# Around a Phenylalanine: A Helical Minibinder Meets Succinate Dehydrogenase

An aromatic ring with a positive charge on one side and a negative charge on the other: what should a binder place against it? That phenylalanine, between an arginine and an aspartate, is the most distinctive feature of the site studied here. The target is succinate dehydrogenase from Rhodobacterales, or possibly one domain of it. The enzyme oxidizes succinate to fumarate in the citric acid cycle.

Nothing here has been measured in a laboratory; the structures and the outcomes alike are computed.

Target sequence: MRGVLLLAVLVLAACATEEPEQPPIYELSAAAIVRALYPGINAPPVAACIVDNASAEEIDVLATTNSESNADRFDMVELVLAREGTQSCIEAKNVTFPEVI

Starting binder, a minibinder of 92 residues: EIDLAIAIFEALKKNDPESLRAVLEIVQDNPDEFGSPDYDPDKLKEDKKAIEDYAKSLKPTNPEEREKHNLAMEIKLNLDIILDYKKRKKQQ

Here is the predicted structure of the unmutated complex.
Amino acid sequence: MRGVLLLAVLVLAACATEEPEQPPIYELSAAAIVRALYPGINAPPVAACIVDNASAEEIDVLATTNSESNADRFDMVELVLAREGTQSCIEAKNVTFPEVI
Amino acid sequence: EIDLAIAIFEALKKNDPESLRAVLEIVQDNPDEFGSPDYDPDKLKEDKKAIEDYAKSLKPTNPEEREKHNLAMEIKLNLDIILDYKKRKKQQ
Repeated sequence: MRGVLLLAVLVLAACATEEPEQPPIYELSAAAIVRALYPGINAPPVAACIVDNASAEEIDVLATTNSESNADRFDMVELVLAREGTQSCIEAKNVTFPEVI
Repeated sequence: EIDLAIAIFEALKKNDPESLRAVLEIVQDNPDEFGSPDYDPDKLKEDKKAIEDYAKSLKPTNPEEREKHNLAMEIKLNLDIILDYKKRKKQQ
């Protein structure tokens, strides 16, 4: 009885855990900004944490790549990185920065 | 010295996902080189235009063409961010 339930749960979890083939554009933007700020870092998991802790307005900025904007996307990403939720997310993914932010 | 223009030219000539992924990795792995004041921003703008024009020429009607389009757009995105980084540092 218990072994059958465990197998059923594992199968359902595997079917429900489909990862997208490519991250959304605003997540790719966050990864590129992180790479520029912190060369050599493992940027993809950091970008995921940034997106998860960014406001809708911040996501819209990341989705826009035009260079005519006067908004400093690099300062914005640094602000999102400083948030407790972002730092907890990054720590859970075992990403190490070369220095404390 | 990395010559991104040559890498892009060779990838466009081969016209396959593997070559485009190699270009993407070069850009992703060397943001400090391309973002350096010593790397000419006009050269980088030309590199961006070349990959952007290539991406516009693709019709993503099958998985391979879609992958090539996605890779080209990601290369463009990374070059855009590096160019913005250079503008930011120049203003400071």

The phenylalanine is the target's F74, flanked by R73 and D75. Nearby, a target helix offers I25, L28, S29, A32, I33, R35, A36 and L37, and the loop after it carries P39. The binder meets this surface with two helices. Its helix 4 runs from N70, near the target's Q22, past E74, L77 and I81 to D84, Y85 and R88 around F74. Its helix 2 brings Q28, P31 and D32 to the target's R35, A36 and P39.

Each trial changes one or two binder residues in the parent sequence, the best design so far. A substitution is carried forward only if the new design is a better predicted binder than that parent.

## The aromatic corner and the middle of helix 4

Q: The binder's Y85, on helix 4, lies against the target's A36 and F74. What happens with Y85H, which swaps one ring for a smaller one?

A: The variant is neither a better nor a poorer predicted binder, so the parent sequence keeps Y85. H85 still contacts A36 and F74. A likely reason is that histidine is also aromatic and can still offer a flat face to F74.

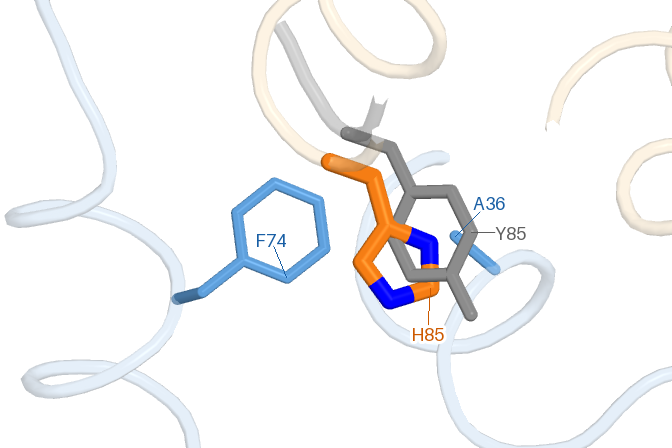
Close-up of Y85H with the target's A36 and F74; the old side chain is gray, the new one orange and the target's residues blue. The close-ups each come from a single predicted structure, whose polar contacts are dashed; only those that persist from model to model count as bonds in the text.

Q: Further along helix 4, the binder's E74 touches the target's L28, while L77 reaches I25, L28, S29 and T65. What do E74K and L77S do together?

A: This pair is a far poorer predicted binder, and the parent sequence stands. The model no longer settles on a reliable placement, so there are no new contacts to interpret. Exchanging a large nonpolar leucine for a small polar serine probably hurts, but the trial cannot separate that from the charge reversal at 74.

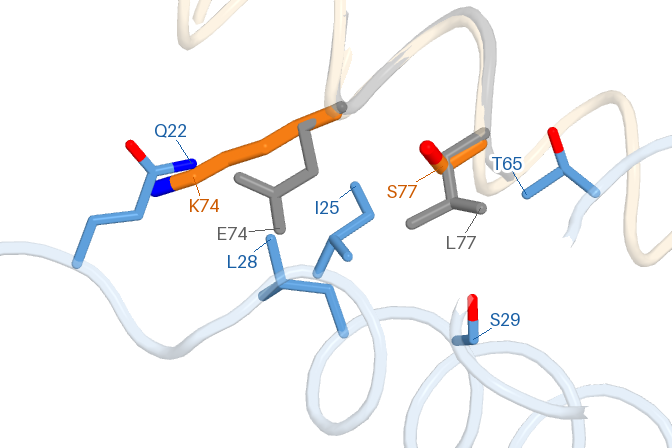
Close-up of L77S and E74K, laid onto the earlier design's pose, with the target's Q22, I25, L28, S29 and T65.

## Helix 2 beside the target's R35, A36 and P39

Q: On helix 2, the binder's P31 contacts the target's R35 and A36, and its neighbour D32 contacts P39. What follows from P31V with D32A?

A: Together they make a better predicted binder, and both substitutions are carried forward. V31 still meets R35 and A36, and A32 still meets P39, so the contacts themselves do not explain the gain. Removing a negative charge beside a nonpolar proline may contribute, though the pair leaves the credit undivided.

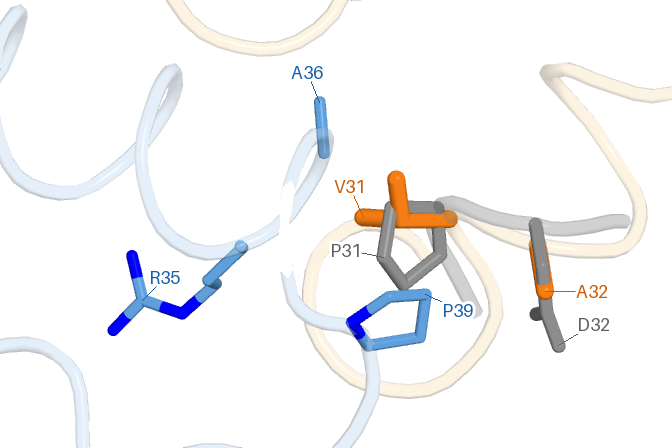
Close-up of P31V and D32A with the target's R35, A36 and P39.

Q: The binder's G35, near the end of helix 2, has no side chain and makes no steady contact with the target. What does G35R change?

A: The parent sequence gives way again: with arginine here, the design is a better predicted binder, and R35 is carried forward. The new side chain hydrogen-bonds to the backbone of the target's A36 and lies against P39, while V31 loses its contact with A36. The gain probably comes from a long, polar side chain filling a place where glycine offered nothing.

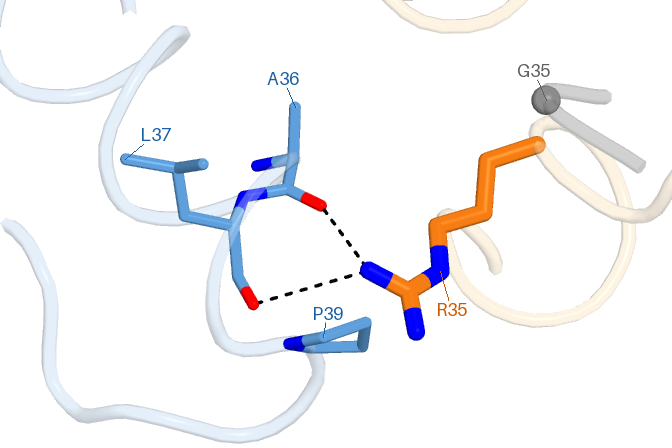
Close-up of G35R with the target's A36, L37 and P39.

Q: Now the binder's own R35 holds the backbone of A36 and touches P39, while N78 on helix 4 only brushes the target's A32 and R35. What if R35M and N78D arrive together?

A: The double variant is a poorer predicted binder, and neither substitution is kept. D78 does form a salt bridge with the target's R35, but M35 contacts only A36, without the hydrogen bond or the touch on P39. Methionine is uncharged and cannot replace arginine's polar contact, which may outweigh the new salt bridge; the pairing prevents a firm verdict on either change.

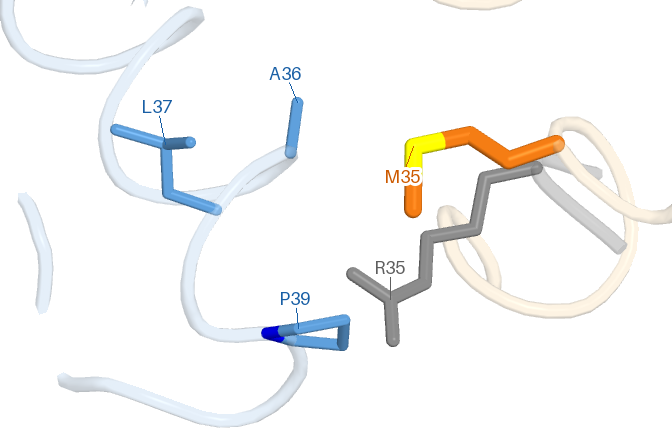
Close-up of R35M with the target's A36, L37 and P39.

## From the charged flank of F74 back to P39

Q: The binder's D84, on helix 4, pairs with the target's R73 in a salt bridge and lies against F74. What does D84G cost?

A: Nothing clear: the glycine variant is about as good a predicted binder as the parent sequence, which stays unchanged. G84 makes only fleeting contact with the target's S69 and F74, while the binder's D80 picks up a contact with S67. The salt bridge with R73 seems to contribute little overall, perhaps because such a charge pair also has to give up water.

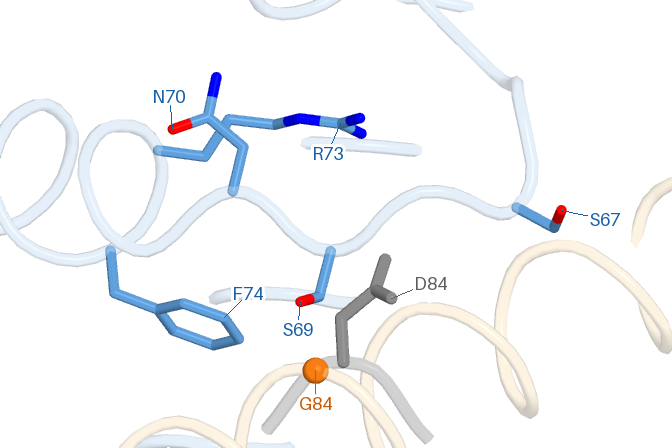
Close-up of D84G with the target's S67, S69, N70, R73 and F74.

Q: Back on helix 2, V31 of the parent sequence contacts the target's R35. How much of that side chain is needed, if V31A trims it?

A: Trimming it gives a poorer predicted binder, and V31 remains. A31 has only a faint contact with the target's R35. Alanine is smaller than valine, so the likely loss is nonpolar surface at this spot.

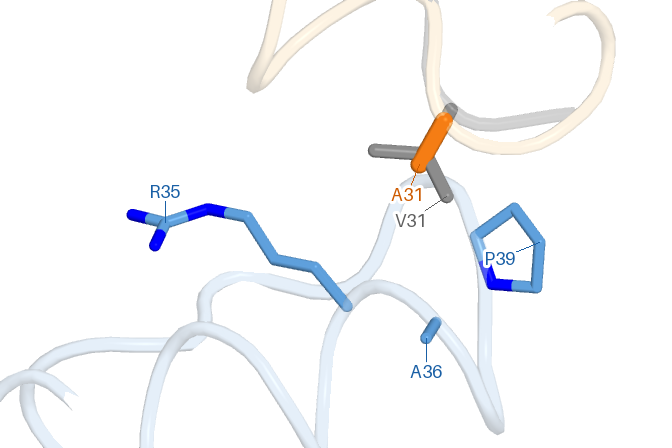
Close-up of V31A with the target's R35, A36 and P39.

Q: Next door, A32 rests against the target's P39. Does A32S, which adds a single hydroxyl group, matter?

A: The two designs are level as predicted binders, and the parent sequence keeps alanine. S32 holds the same contact with P39. Serine is nearly as small as alanine and carries no charge, which probably explains why so little changes.

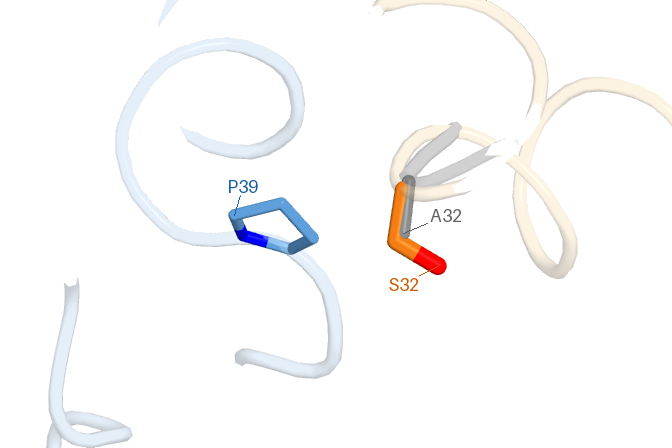
Close-up of A32S with the target's P39.

Q: The binder's R35 hydrogen-bonds to the backbone of the target's A36 and touches P39. Could an aromatic side chain that can also hydrogen-bond, through R35Y, do the same work?

A: Not by this prediction: the tyrosine variant is a poorer predicted binder, so arginine stays. Y35 keeps the hydrogen bond to the backbone of A36 and adds side-chain contact with that residue, and V31 regains A36 as well. What disappears is the contact with P39, as it does with methionine, so that loss may be part of the cost.

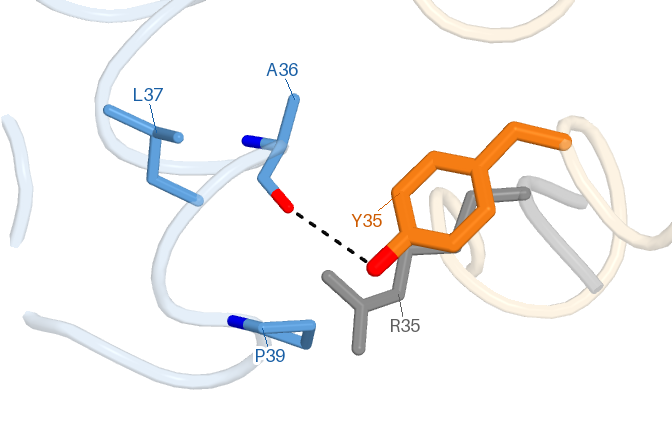
Close-up of R35Y with the target's A36, L37 and P39.

Q: Near the end of helix 4, the binder's R88 contacts the target's A71 and F74 and forms a salt bridge with D75. What if R88V removes the charge?

A: As a predicted binder, the valine variant is on a par with the parent sequence, which is retained. V88 still contacts A71 and F74, though the salt bridge with D75 is gone. The nonpolar contact that remains probably makes up for the lost charge pair.

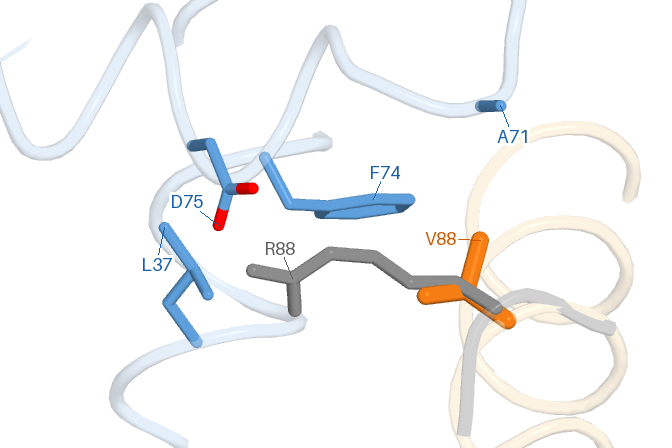
Close-up of R88V with the target's L37, A71, F74 and D75.

## Both helices along the L28 to P39 face

Q: The binder's Q28, on helix 2, lies against the target's R35, and E74, on helix 4, against L28. What happens when both become large aromatics, as Q28W and E74F?

A: The result is a far poorer predicted binder, and neither aromatic is kept. W28 still meets the target's R35 and the binder's F74 still meets L28, yet V31 loses the target's R35 and D84 loses the target's F74. R88 gains a salt bridge with the target's E78. Two bulky side chains may disturb their neighbours, but these contacts alone hardly account for so large a drop.

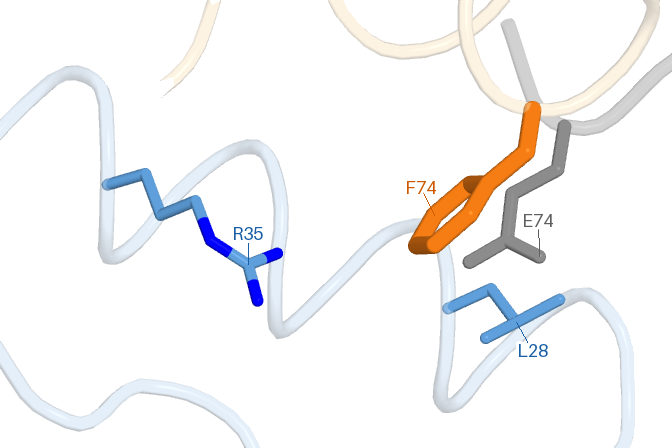
Close-up of E74F with the target's L28 and R35.

Q: In the parent sequence, L77 contacts the target's L28, and I81 reaches A32, I33 and F74. What becomes of this nonpolar stretch with L77H and I81S?

A: It fares far worse as a predicted binder, and both original residues stay. No trustworthy placement emerges from the model, so new contacts cannot be described. The likely reason is that two polar side chains replace two nonpolar ones against a largely nonpolar surface, although their separate shares are unknown.

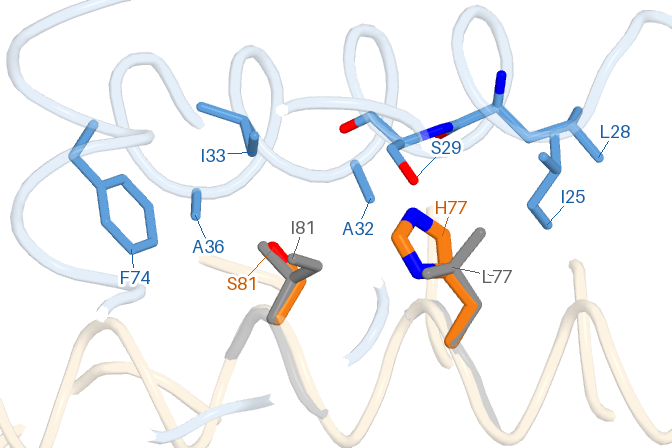
Close-up of L77H and I81S, laid onto the earlier design's pose, with the target's I25, L28, S29, A32, I33, A36 and F74.

Q: At the end of helix 2, A32 touches the target's P39, while the binder's R35 touches P39 and bonds to the backbone of A36. Can A32Y and R35W, two large aromatics, take over?

A: They make a far poorer predicted binder, so the parent sequence is untouched. Y32 still contacts P39, but W35 finds no lasting contact with the target at all. Losing arginine's polar contact is a plausible part of the cost, with the share due to Y32 left open.

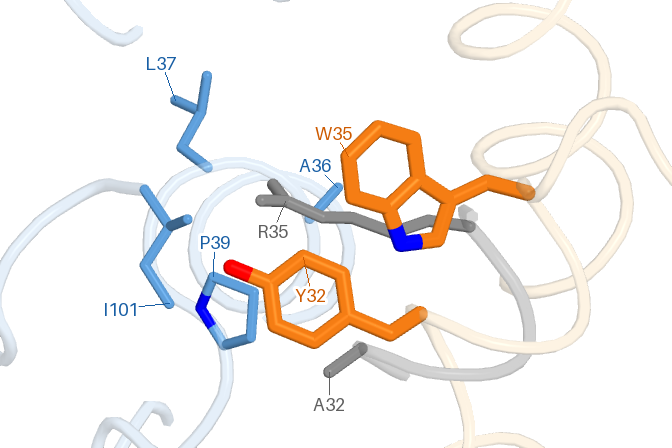
Close-up of R35W and A32Y with the target's A36, L37, P39 and I101.

Q: On helix 4, both E74 and L77 of the binder contact the target's L28. Are gentler changes tolerated here, as in E74S with L77V?

A: Even this milder pair is a poorer predicted binder, and it is set aside. S74 gains a hydrogen bond to the target's Q22, while V77 makes only slight contact with L28 and S29. Valine is smaller than leucine and probably covers less nonpolar surface, but the change at 74 may also matter.

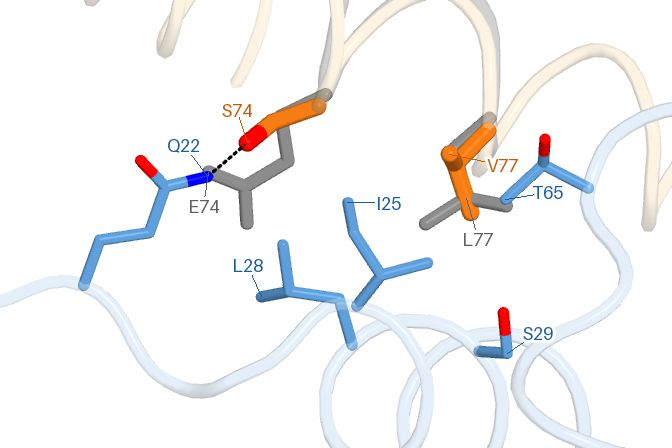
Close-up of L77V and E74S with the target's Q22, I25, L28, S29 and T65.

## The far ends of the two helices

Q: The binder's D84 has its salt bridge with the target's R73 and its contact with F74. What if D84S keeps a polar group but drops the charge?

A: The parent sequence and the serine variant are predicted to bind about equally well, so D84 stays. S84 hydrogen-bonds to the target's N70 and lies against it, while R88 gains a salt bridge with the target's E78. These new contacts may offset the lost pairing with R73; glycine at the same position is also tolerated.

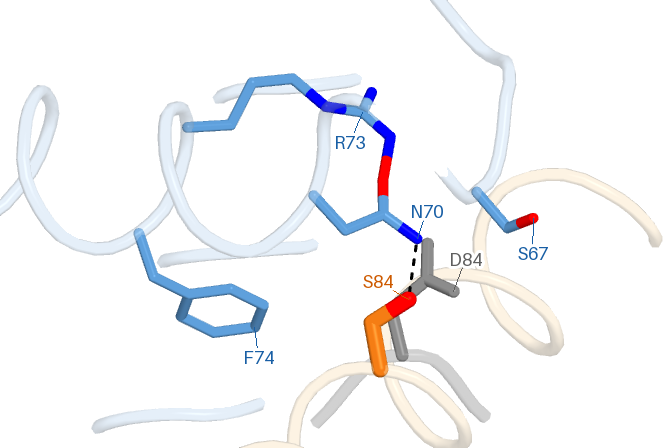
Close-up of D84S with the target's S67, N70, R73 and F74.

Q: The binder's Y85 contacts the target's A36 and F74, and R88 contacts A71 and F74 while pairing with D75. How do Y85M and R88V behave together?

A: This combination is a poorer predicted binder, and neither change is adopted. M85 keeps A36 and F74 and even adds L37, and V88 keeps A71 and F74, so the contact list does not explain the loss. Since R88V alone makes little difference, suspicion falls on losing the aromatic ring at 85, or on the combination itself.

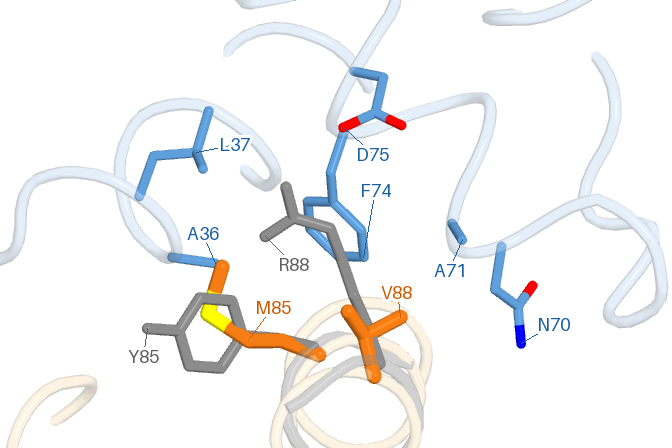
Close-up of R88V and Y85M with the target's A36, L37, N70, A71, F74 and D75.

Q: The binder's Q28 lies against the target's R35, whereas P41, on helix 3, makes no steady contact. What do Q28H and P41N do?

A: Neither gain nor loss stands out: the pair is an equivalent predicted binder, and the parent sequence is kept. H28 still contacts the target's R35, N41 still has no steady contact, and V31 adds a contact with P39. Histidine, like glutamine, is a polar side chain of moderate size, which may be why it is accepted here.

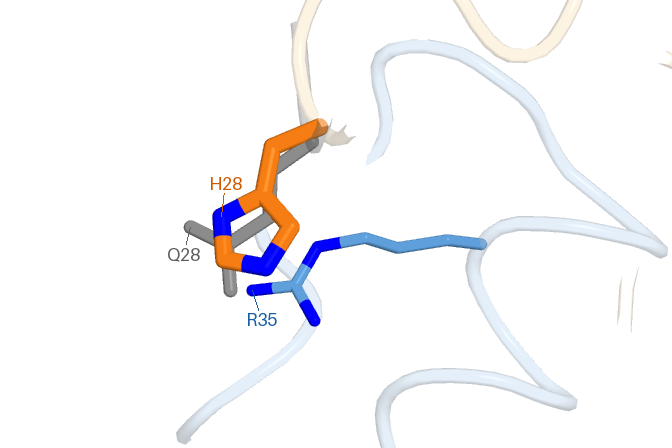
Close-up of Q28H with the target's R35.

## The design that stands

The overall best is therefore the parent sequence reached with G35R, which carries P31V, D32A and G35R. It is a far better predicted binder than the starting design, and its modelled interface is confident.

Final design: EIDLAIAIFEALKKNDPESLRAVLEIVQDNVAEFRSPDYDPDKLKEDKKAIEDYAKSLKPTNPEEREKHNLAMEIKLNLDIILDYKKRKKQQ

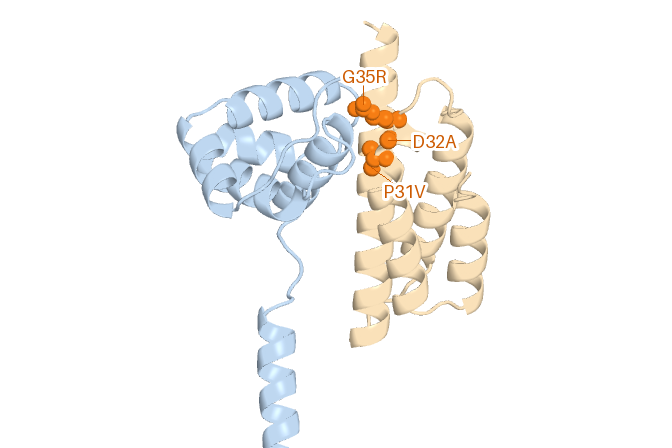
The whole final complex, with the target pale blue, the binder pale orange and the side chains that differ from the start shown as orange spheres.

## What this target wants from a binder

The predictions favor a nonpolar core on helix 4. Position 77 calls for a large nonpolar side chain: serine, histidine and valine all accompany poorer predictions, though always beside a second change. I81, which reaches A32, I33 and F74 of the target, appears to belong to the same core, but its only replacement, serine, is tested together with L77H. At 74, glutamate is the safe choice; lysine, phenylalanine and serine all appear in losing pairs, so its own weight is unproven.

Against F74, position 85 favors an aromatic ring. Tyrosine and histidine are predicted to do equally well, while methionine is doubtful because it is tried only alongside R88V. Around that ring, the charges are less demanding than they look. D84 can become glycine or serine, and R88 can become valine, with little predicted change, so a salt bridge at this edge is no guarantee of a gain.

On helix 2, the predictions favor valine over alanine at 31 and a small, uncharged residue at 32, where alanine and serine perform alike. The clearest single gain is arginine at 35, which joins the backbone of A36 to the surface of P39. Methionine, tyrosine and tryptophan there all lose the P39 contact and accompany poorer predictions, though only tyrosine is tested alone. Position 28 seems to accept a moderate polar side chain, either glutamine or histidine, while tryptophan is suspect because it is seen only with E74F.

The broad advice is to protect the nonpolar middle of helix 4, keep a ring against F74, and use a long polar side chain to reach the A36 and P39 edge. What the predictions warn against is polar replacement within the core, and bulky aromatics added where the existing side chains already fit.